Reading an antibody interface on a glutaredoxin family protein, one replacement at a time

The target is a bacterial glutaredoxin family protein, possibly just one domain of a longer chain; glutaredoxins are small proteins known for thiol redox chemistry. The binder is an antibody Fv, with a heavy chain variable domain (HC) and a light chain variable domain (LC). Every structure and outcome here comes from computation, not from an experiment, and whether any of these designs really binds is unknown. Residues are numbered sequentially along each chain as shown, not by an antibody scheme.

Target: MTGSPHITFVTRDRCSICEDLHERVLAHTKRLGIDVVTVDVDTDPALLERYGHTVPVLLRADGTVLAAGRVSTPSLLVALVAAKRSNR

Starting design: VH: QVQLVQSGAEVKKPGASVKVSCKASGYNIIHYGMNWVRQAPGQGLEWMGWIIIALNSANYAQKVQGRVTMTADTSTSTAYMDLRSLRSDDTAVYYCARGPDLRKIYTNKGMDVWGQGTTVTVSS VL: DIVMTQTPLSLSVTPGQPASISCKSSQSLVRFRGRQLLYWYLQKPGQPPQLLIYEASNRASGVPDRFSGSGSGTDFTLKISRVEAEDVGIYYCMQQFQLPFTFGQGTKVEIK

Computed backbone of the complex, before any changes:
Amino acid sequence: MTGSPHITFVTRDRCSICEDLHERVLAHTKRLGIDVVTVDVDTDPALLERYGHTVPVLLRADGTVLAAGRVSTPSLLVALVAAKRSNR
Amino acid sequence: QVQLVQSGAEVKKPGASVKVSCKASGYNIIHYGMNWVRQAPGQGLEWMGWIIIALNSANYAQKVQGRVTMTADTSTSTAYMDLRSLRSDDTAVYYCARGPDLRKIYTNKGMDVWGQGTTVTVSS
Amino acid sequence: DIVMTQTPLSLSVTPGQPASISCKSSQSLVRFRGRQLLYWYLQKPGQPPQLLIYEASNRASGVPDRFSGSGSGTDFTLKISRVEAEDVGIYYCMQQFQLPFTFGQGTKVEIK
């Protein structure tokens, strides 16, 4: 199935590393043509239980972790390219 | 134009199950969550749960936890709510309502588009 | 669970007169950058609910400017500056601060 490539960014309010990673994710996914959705870990108890200790988290479409925590831009780009390829 | 069209009314006996469909058009359902809200006759609105379609991740209200499953099929742009072990107090109009645009970080418009509702009557 | 309490539960208004509906939440609905995750809906007779106000004070597309939302933290108000016949229905506040999302009990607005 050739699905639309998308990833999910799990974030939290008042989290500077979340904000920094989010900005870089949005910039690079736009260039790579990857859809991004964002969810707030504190709105959803299931997300809080699963990811509350590891935000920010970037998830593949299947829910597996693509990247988490403090992520360098080179590592982020490698992860995004890998995510785009796995959707083919 | 954005539209949610639900399946038709159902009459069920206690103990049966019902599966309500909600077909979305005019937008990509992966970009939004889908809520299910019900309203018993003469009563207020009760949130039942939602699914984050991008993650296939659902959360349910405690009152229906264990009896409900919410799913979506992106290839048909259709969300589903399956409620099992029906009781007479499950008699209600069931609405699907899309969540906010998850691509937007500074705006949350809530449940901005609603289906027409599906009446489910549970009687012995 | 966040409890949403509306007052009054019923309101009978002479056409052209103002109406005001209060909604109180059991905890603050304020998120980062001051966003208040409070919403107002109108359910006209025989219809699904429709969004009137999002994030406490923003009118949804197509909603007349006689509707306004205000308030902060836990205390919120919906005002209708001049009630018209088409405004009849049940008004609900709702929060999206955290799951489960919850509605107020509803305020029935009628024309006398």
């Amino acid at each position: 199935m050739t699905g639309s490539p998308h990833i999910t960014f799990v974030t939290r309010d008042r989290c500077s590393i979340c904000e920094d990673l989010h900005e870089r994710v949005l910039a690079h996914t736009k260039r790579l043509g990857i859809d991004v959705v964002t969810v707030d870990v504190d709105t959803d108890p299931a997300l809080l239980e699963r990811y509350g200790h590891t935000v920010p988290v970037l998830l593949r479409a299947d829910g597996t972790v693509l990247a988490a925590g403090r992520v360098s831009t080179p590592s982020l780009l490698v992860a995004l390219v890998a995510a785009k390829r796995s959707n083919r | 134009q954005v539209q949610l069209v639900q399946s038709g009314a159902e009459v069920k006996k206690p103990g049966a199950s019902v599966k309500v469909s909600c077909k979305a058009s005019g937008y990509n359902i992966i970009h939004y969550g889908m809520n299910w809200v019900r309203q018993a006759p003469g009563q207020g609105l009760e949130w039942m749960g939602w699914i984050i379609i991008a993650l296939n991740s659902a959360n349910y209200a405690q009152k229906v936890q264990g009896r409900v499953t919410m799913t979506a099929d992106t290839s048909t742009s259709t969300a589903y709510m399956d409620l099992r072990s029906l009781r007479s107090d499950d008699t209600a109009v069931y609405y699907c309502a899309r969540g906010p645009d998850l691509r937007k970080i500074y705006t949350n418009k809530g449940m901005d588009v609603w289906g027409q509702g599906t009446t489910v009557t549970v009687s012995s | 669970d966040i409890v949403m309490t509306q007052t009054p539960l019923s309101l009978s208004v002479t056409p052209g007169q103002p109406a005001s509906i209060s909604c109180k939440s059991s905890q603050s609905l304020v998120r980062f950058r001051g966003r208040q995750l409070l919403y107002w809906y109108l359910q006209k007779p025989g219809q699904p609910p429709q969004l009137l106000i999002y994030e406490a004070s923003n009118r949804a597309s197509g909603v007349p400017d006689r509707f306004s939302g205000s308030g902060s933290g836990t205390d919120f108000t919906l005002k209708i500056s001049r009630v018209e016949a088409e405004d009849v229905g049940i008004y609900y506040c709702m929060q999206q601060f955290q799951l489960p999302f919850t509605f107020g009990q509803g305020t029935k607005v009628e024309i006398k």

In the starting model, HC covers the target's strand from Val36 to Asp40 and the neighboring residues. In its first loop, Ile30 packs against target His6 and His31 hydrogen-bonds to Asp35. In its second, Ile52 rests on Val39, Leu55 on Thr8 and Leu59, the backbone of Ala54 hydrogen-bonds to His6, and Asn59 hydrogen-bonds to Asp44. In its third, Leu102 packs on Val37 and pairs backbone to backbone with Thr38, while Ile105 touches His22 and Thr38. LC sits to the side: Phe32 lies by Asp13, Arg14 and Glu19, Arg31 hydrogen-bonds to Thr43, Leu99 meets Thr43, Asp44 and Pro45, and Phe101 packs on Thr43.

What happens with HC p.Ile52Met / LC p.Phe101His? Ile52, in the second HC loop, packs on target Val39; Phe101, in the third LC loop, packs on Thr43.
Prediction: computed binding goes up, and this candidate becomes the best design so far. Met52 keeps the Val39 contact, His101 has no lasting contact, and HC Leu55 now also reaches Leu47. Methionine is long, flexible and greasy, which probably suits Val39, but the two replacements can't be credited separately.

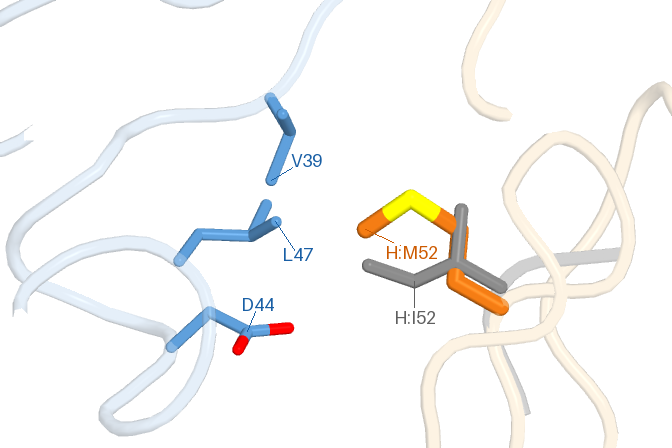
HC p.Ile52Met with the old side chain in gray, the new one in orange, and target Val39, Asp44 and Leu47 in blue. In every panel, a dashed line is a polar contact in that particular model; the text follows the consensus of the predictions, so the two can differ.

Does LC p.Arg33Met help? Arg33 is in the first LC loop, where it only brushes target Glu19.
Prediction: computed binding goes down, and the best design so far stands. Met33 makes no lasting contact. Methionine has no charge to offer an acidic neighbor, which is a likely reason for the loss.

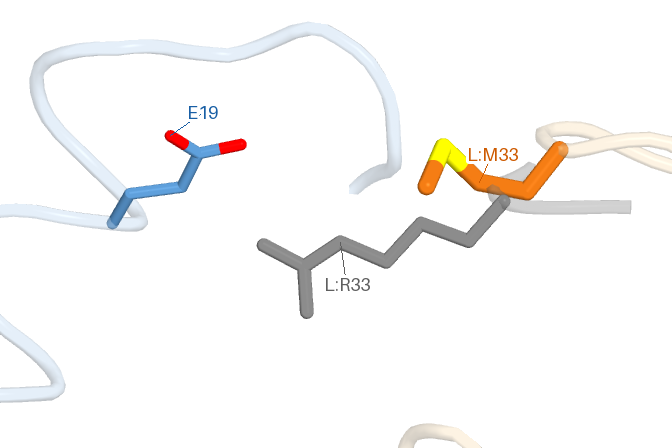
LC p.Arg33Met, shown with target Glu19.

What about HC p.Tyr27Leu / HC p.Leu102Arg / LC p.Arg31Lys / LC p.Arg33Glu? Tyr27 has no steady contact. Leu102, in the third HC loop, packs on target Val37 and pairs by backbone with Thr38. Arg31 grazes Asp13, Asp42 and Thr43, and Arg33 grazes Glu19.
Prediction: computed binding goes down sharply, so nothing is carried forward. Lys31 gains a salt bridge with Asp40, and Arg102 still lies on Val37, but the backbone pairing with Thr38 is gone; Leu27 and Glu33 find no steady partner. A charged side chain probably fits poorly among valines, and an acid near Glu19 should repel, though the four changes are not separated.

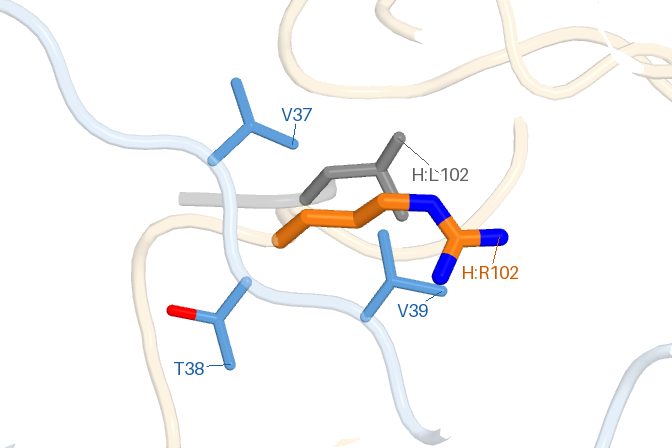
HC p.Leu102Arg beside target Val37, Thr38 and Val39.

Can the second HC loop take HC p.Leu55Gly / HC p.Ser57Gly / HC p.Asn59Arg, together with LC p.Arg33His? Leu55 packs on target Thr8, Leu47 and Leu59. Ser57 skims Asp44, Ala46, Leu47 and Arg50, Asn59 hydrogen-bonds to Asp44, and LC Arg33 brushes Glu19.
Prediction: computed binding drops a long way, and the best design so far is unchanged. The model doesn't settle on a placement, so there are no new contacts to read. Glycine at 55 removes a whole greasy side chain, a plausible part of the loss, but the blame can't be divided.

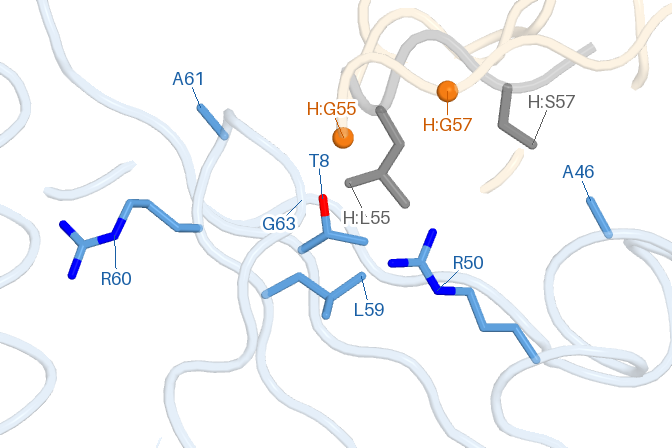
HC p.Leu55Gly and p.Ser57Gly, with target Thr8, Ala46, Arg50, Leu59, Arg60, Ala61 and Gly63.

How does HC p.His31Asn do? His31, in the first HC loop, both hydrogen-bonds to and packs on target Asp35.
Prediction: computed binding falls steeply, and His31 stays. No trustworthy placement comes out for Asn31. Asparagine is smaller and, unlike histidine, can't take on a positive charge, which may matter next to an acid.

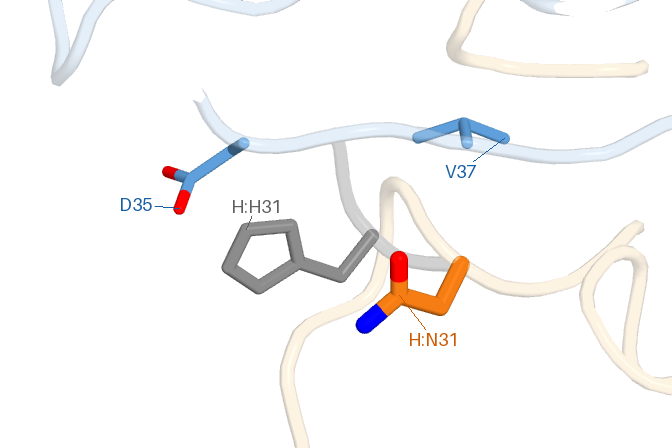
HC p.His31Asn facing target Asp35 and Val37.

Is HC p.Ala54Gly, the loss of a single methyl group, tolerated? Ala54 is in the second HC loop, and its backbone hydrogen-bonds to target His6.
Prediction: computed binding goes down by a large margin, and Ala54 is kept. The complex is not placed with confidence. Glycine still has a backbone that can hydrogen-bond, so the old contact alone doesn't explain the size of the drop.

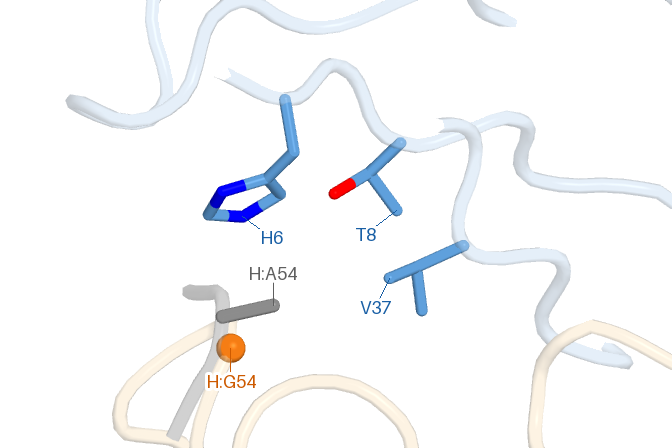
HC p.Ala54Gly near target His6, Thr8 and Val37.

Would a longer amide serve, in HC p.Tyr27Met / HC p.His31Gln? Tyr27 has no steady contact with the target, while His31 holds Asp35.
Prediction: computed binding goes down heavily, and neither replacement is carried on. The new pose is too uncertain to interpret. Glutamine, like asparagine, can't carry histidine's positive charge, though Met27 may share the blame.

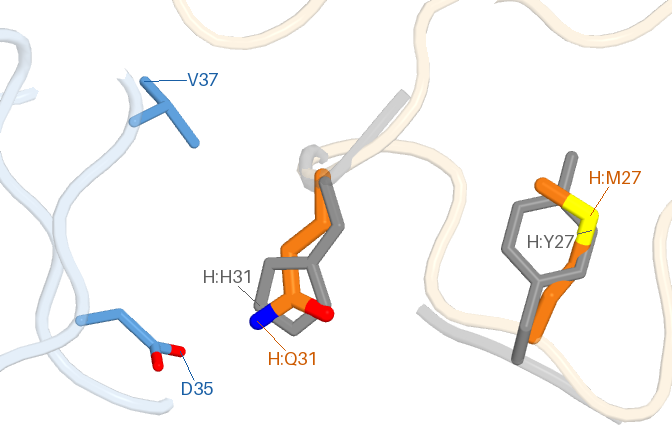
HC p.His31Gln and p.Tyr27Met, laid onto the earlier design's pose, with target Asp35 and Val37.

What of HC p.Ser57Asn / HC p.Ala58Thr / HC p.Leu102Ile / HC p.Arg103Asp? Ser57 skims target Asp44, Ala46, Leu47 and Arg50, and Ala58 grazes Ala46. Leu102 packs on Val37 and pairs with Thr38, and Arg103 next to it lightly meets Val36 and Val37.
Prediction: computed binding plunges, and the best design so far holds. Again there is no reliable pose. Isoleucine is as greasy as leucine, so the swap from a basic to an acidic residue at 103, in a region that includes target Asp35, looks the more suspect change; this candidate can't prove it.

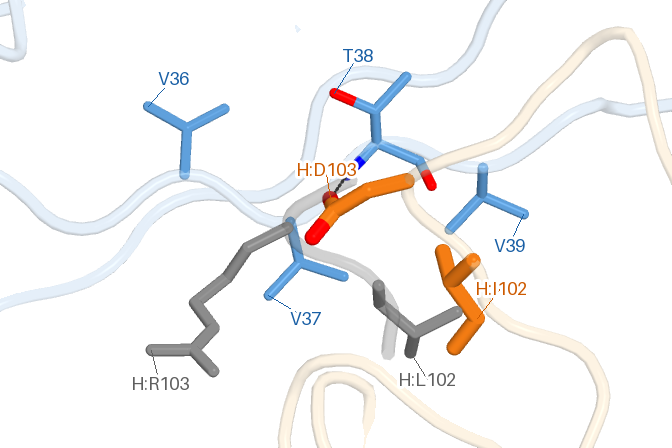
HC p.Leu102Ile and p.Arg103Asp against target Val36, Val37, Thr38 and Val39.

Can both edges change at once, with HC p.Ile30Gln / LC p.Phe32Tyr? Ile30 packs on target His6; Phe32, in the first LC loop, packs on Asp13 and Arg14.
Prediction: computed binding goes far down, so both originals remain. The model gives no dependable placement for either new side chain. Each replacement adds polarity where a greasy side chain was in contact, which may be the cost, but the two aren't told apart.

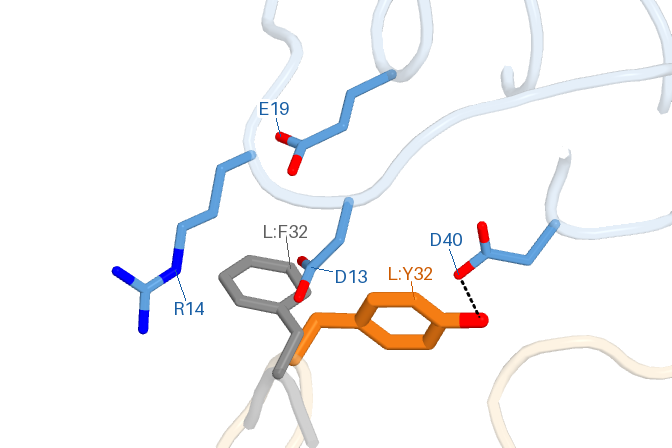
LC p.Phe32Tyr with target Asp13, Arg14, Glu19 and Asp40.

Does HC p.Asn28Ser matter, given that Asn28, in the first HC loop, has no steady contact with the target?
Prediction: computed binding goes down markedly, and Asn28 stays. Ser28 touches nothing steadily either, and the one noted gain is LC Leu99 packing on target Thr43. The contacts don't explain this result.

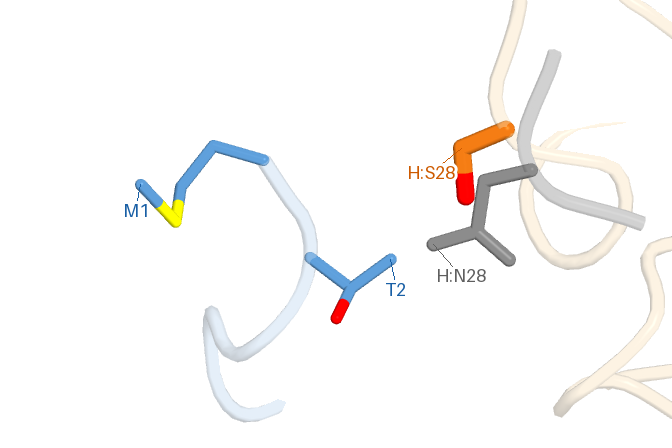
HC p.Asn28Ser, with target Met1 and Thr2 as the nearest residues drawn.

Would an aromatic ring work at the center, as HC p.Leu102Tyr? Leu102 packs on target Val37 and pairs by backbone with Thr38.
Prediction: computed binding collapses, and Leu102 is retained. Tyr102 has no pose worth reading. Tyrosine is bulkier and carries a polar hydroxyl, so it may simply not fit the space leucine fills.

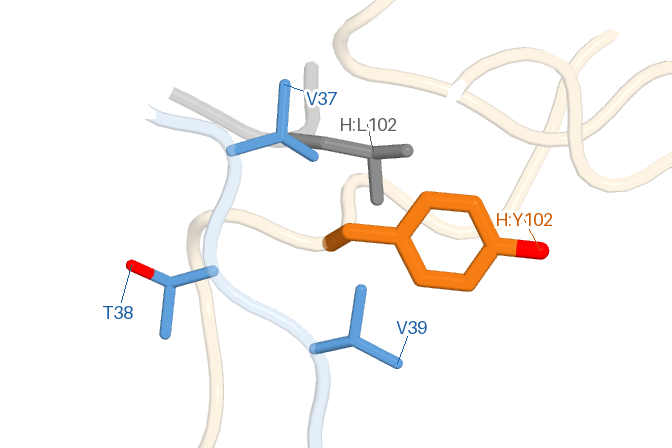
HC p.Leu102Tyr over target Val37, Thr38 and Val39.

What if several side chains are trimmed together, in HC p.Asn28Gly / HC p.Leu55Val / HC p.Leu102Ser / LC p.Leu99Gly? Asn28 touches nothing steadily. Leu55 packs on target Thr8, Leu47 and Leu59, Leu102 on Val37 with its Thr38 pairing, and LC Leu99 on Pro45.
Prediction: computed binding goes down greatly, and the best design so far is untouched. No confident arrangement emerges. Greasy surface shrinks at three contact positions at once, which probably hurts, with no way to rank them.

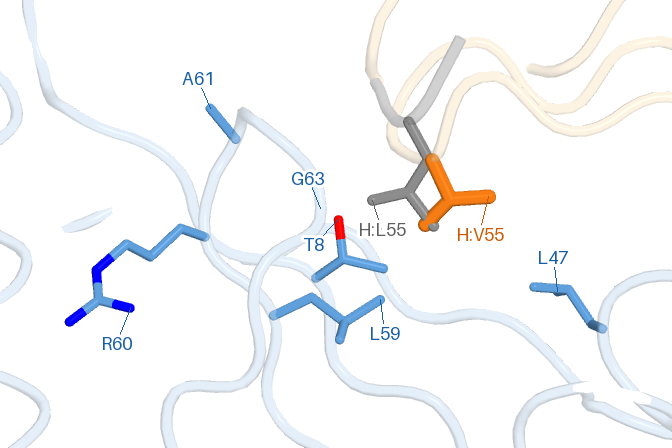
HC p.Leu55Val near target Thr8, Leu47, Leu59, Arg60, Ala61 and Gly63.

Can one basic residue stand in for another, in HC p.Arg103Lys? Arg103, in the third HC loop, only grazes target Val36 and Val37.
Prediction: computed binding goes up, and this candidate is the new best design so far. Lys103 forms a salt bridge with Asp35, and its side chain hydrogen-bonds to the backbone of Val36. HC Trp50 gains a hydrogen bond to Asp44 and Leu102 adds Val39, while Met52 loses its packing on Val39 and Leu55 loses Leu59. The new charge pairing is the likeliest source of the gain.

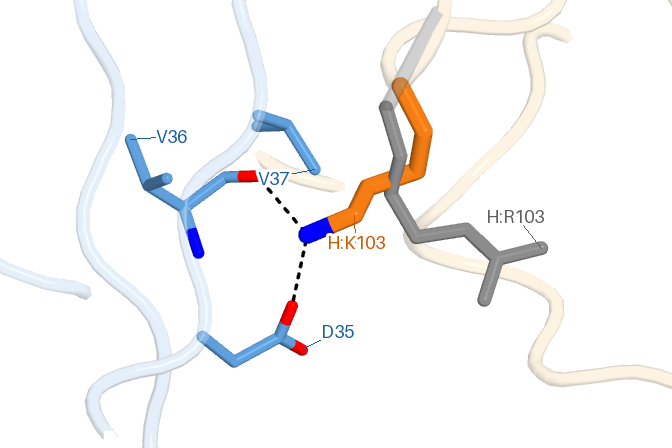
HC p.Arg103Lys with target Asp35, Val36 and Val37.

What does HC p.His31Leu / HC p.Lys103Arg do around Asp35? His31 hydrogen-bonds to and packs on that target residue; Lys103 forms a salt bridge with it and hydrogen-bonds to the backbone of Val36.
Prediction: computed binding goes down severely, and His31 and Lys103 both stay. Leu31 still packs on Asp35 but without the hydrogen bond, and Arg103 slips back to grazing Val36. Ser57 gains a hydrogen bond to Asp44, which doesn't make up for it. Losing two polar partners for one acid is a likely reason.

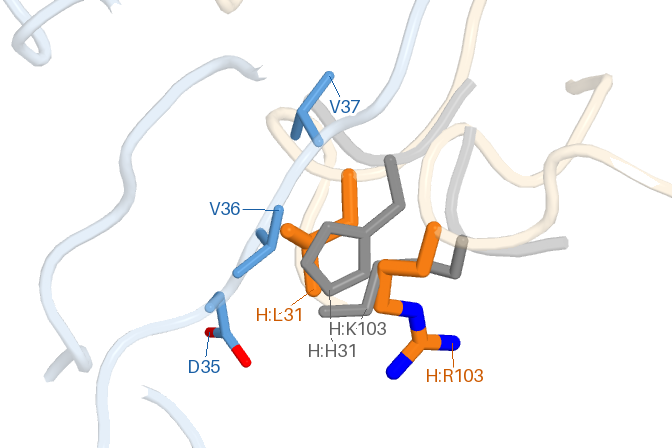
HC p.His31Leu and p.Lys103Arg around target Asp35, Val36 and Val37.

Could the HC core turn polar, with HC p.Met52Lys / HC p.Ala58Thr / HC p.Leu102Asn / HC p.Ile105Asn? Met52 now just brushes target Asp44, and Ala58 grazes Ala46. Leu102 packs on Val37 and Val39 and pairs with Thr38, and Ile105 packs on His22 and Thr38.
Prediction: computed binding falls very far, and none of the four is adopted. The model can't place the result reliably. Polar side chains in place of greasy ones against valines are a probable cause, shared among the changes in unknown parts.

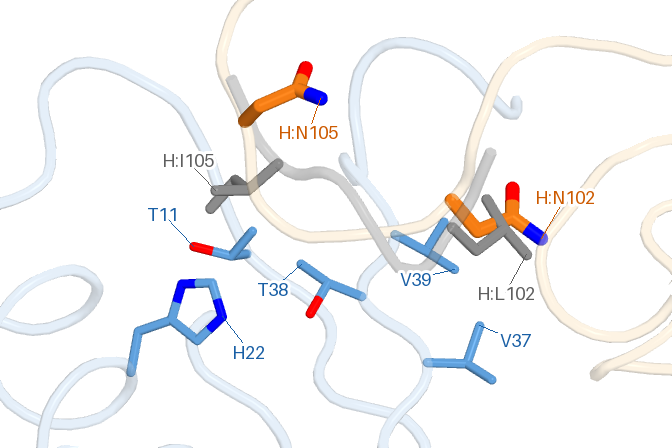
HC p.Leu102Asn and p.Ile105Asn with target Thr11, His22, Val37, Thr38 and Val39.

Can residues that don't touch the target still count, as in HC p.Gly33Ile / HC p.Ile53Pro / HC p.Pro100Lys / LC p.Gln98Gly? One lies in each HC loop and one in the third LC loop, and none has a steady contact.
Prediction: computed binding goes up, and all four join the best design so far. The new residues have no steady contacts either. Around them, Met52 packs on Val39 and Leu47, and Trp50 packs on Asp44 instead of hydrogen-bonding to it; LC Arg33 loses a salt bridge with Glu19. The better-seated Met52 may contribute, but the contacts don't show which replacement is responsible.

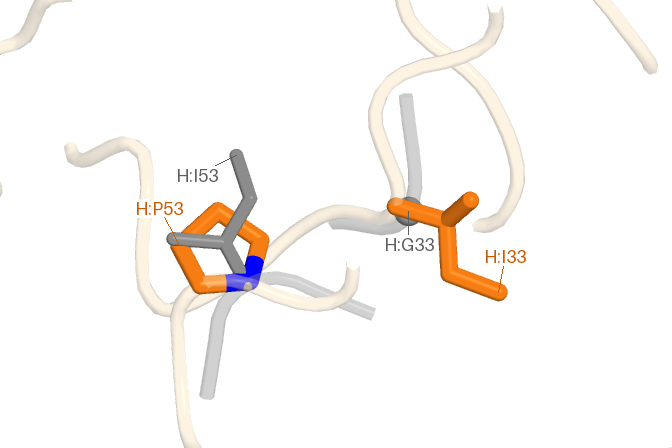
HC p.Gly33Ile and p.Ile53Pro, with no target residue close enough to be drawn.

Does a bigger side chain pay off in HC p.Ser57Arg? Ser57, in the second HC loop, skims target Ala46 and Leu47.
Prediction: computed binding goes down, and Ser57 remains. Arg57 packs on Leu47 but lies close to target Arg50, while Trp50 loses Asp44, Met52 loses Leu47, and Asn59 loses its hydrogen bond to the backbone of Ala46. Two like charges near each other probably count against it.

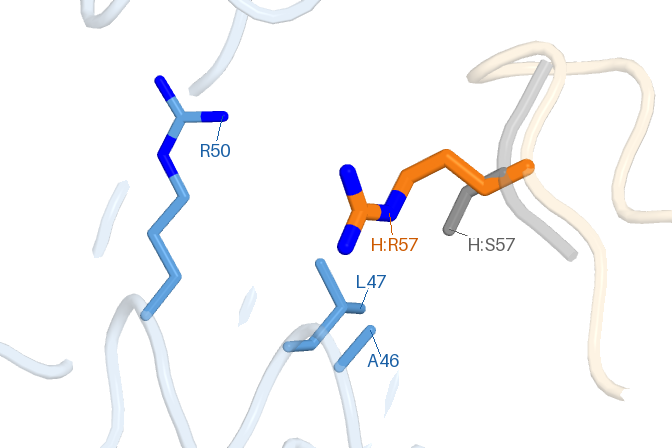
HC p.Ser57Arg beside target Ala46, Leu47 and Arg50.

Is grease better than polarity at the rim, in HC p.Asn59Leu? The Asn59 side chain hydrogen-bonds to target Asp44 and to the backbone of Ala46.
Prediction: computed binding goes down, and Asn59 is kept. Leu59 packs on Pro45, but both hydrogen bonds vanish, and Met52 and Leu55 let go of Leu47. Leucine's side chain can't hydrogen-bond, so the new packing probably doesn't repay what is lost.

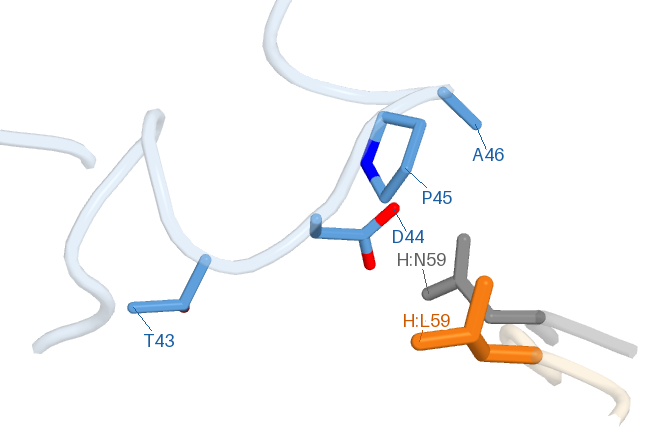
HC p.Asn59Leu with target Thr43, Asp44, Pro45 and Ala46.

The overall best is therefore the candidate carrying HC p.Ile52Met, p.Arg103Lys, p.Gly33Ile, p.Ile53Pro and p.Pro100Lys with LC p.Phe101His and p.Gln98Gly. Against the starting design, its computed binding goes up by a large margin, and its interface is modelled with confidence.

Final design: VH: QVQLVQSGAEVKKPGASVKVSCKASGYNIIHYIMNWVRQAPGQGLEWMGWIMPALNSANYAQKVQGRVTMTADTSTSTAYMDLRSLRSDDTAVYYCARGKDLKKIYTNKGMDVWGQGTTVTVSS VL: DIVMTQTPLSLSVTPGQPASISCKSSQSLVRFRGRQLLYWYLQKPGQPPQLLIYEASNRASGVPDRFSGSGSGTDFTLKISRVEAEDVGIYYCMQQFGLPHTFGQGTKVEIK

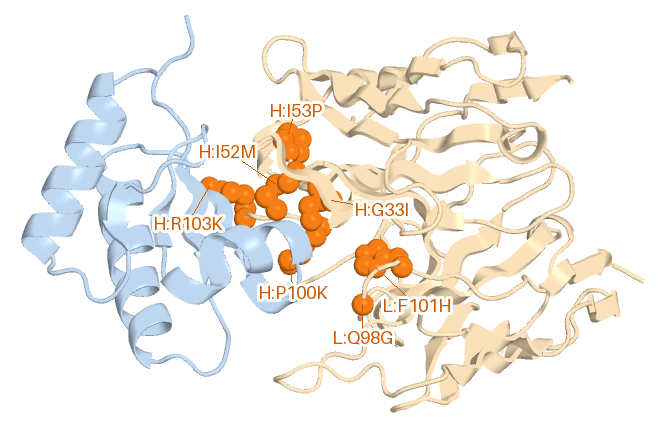
The whole final complex, with the target in pale blue, the binder in pale orange, and the side chains that differ from the start as orange spheres.

What does this target want from a binder? The predictions favor an HC-led interface with a greasy center and polar contacts around it. At the center, HC 102 favors leucine against Val37 and Val39: tyrosine alone costs a great deal, and arginine, isoleucine, serine and asparagine all appear in candidates that fall far, though always with other changes. Methionine at 52 and leucine at 55 suit the greasy patch formed by Val39, Leu47 and Leu59, but neither has been tested alone.

Target Asp35 favors partners that can be positively charged: histidine at HC 31 and lysine at 103. Lysine beats arginine there in a direct swap, so charge alone isn't enough. Target Asp44 and the backbone of Ala46 favor a side chain at HC 59 that can hydrogen-bond, as asparagine does. Near target Arg50, the predictions favor a small, uncharged residue such as serine at HC 57 and count against added positive charge.

HC 54 favors alanine over glycine, and HC 28 favors asparagine over serine, though the contacts explain neither well. On LC, arginine at 33 is favored over methionine, yet the final design does without its salt bridge to Glu19, so that contact looks helpful rather than essential. Greasy residues at HC 30 and 105 and at LC 32 and 99 stay in the final interface, but their replacements were only tried in groups, so their separate worth is open. Finally, residues away from the contact surface deserve attention too: changing four of them together raises computed binding, for reasons the contacts don't reveal.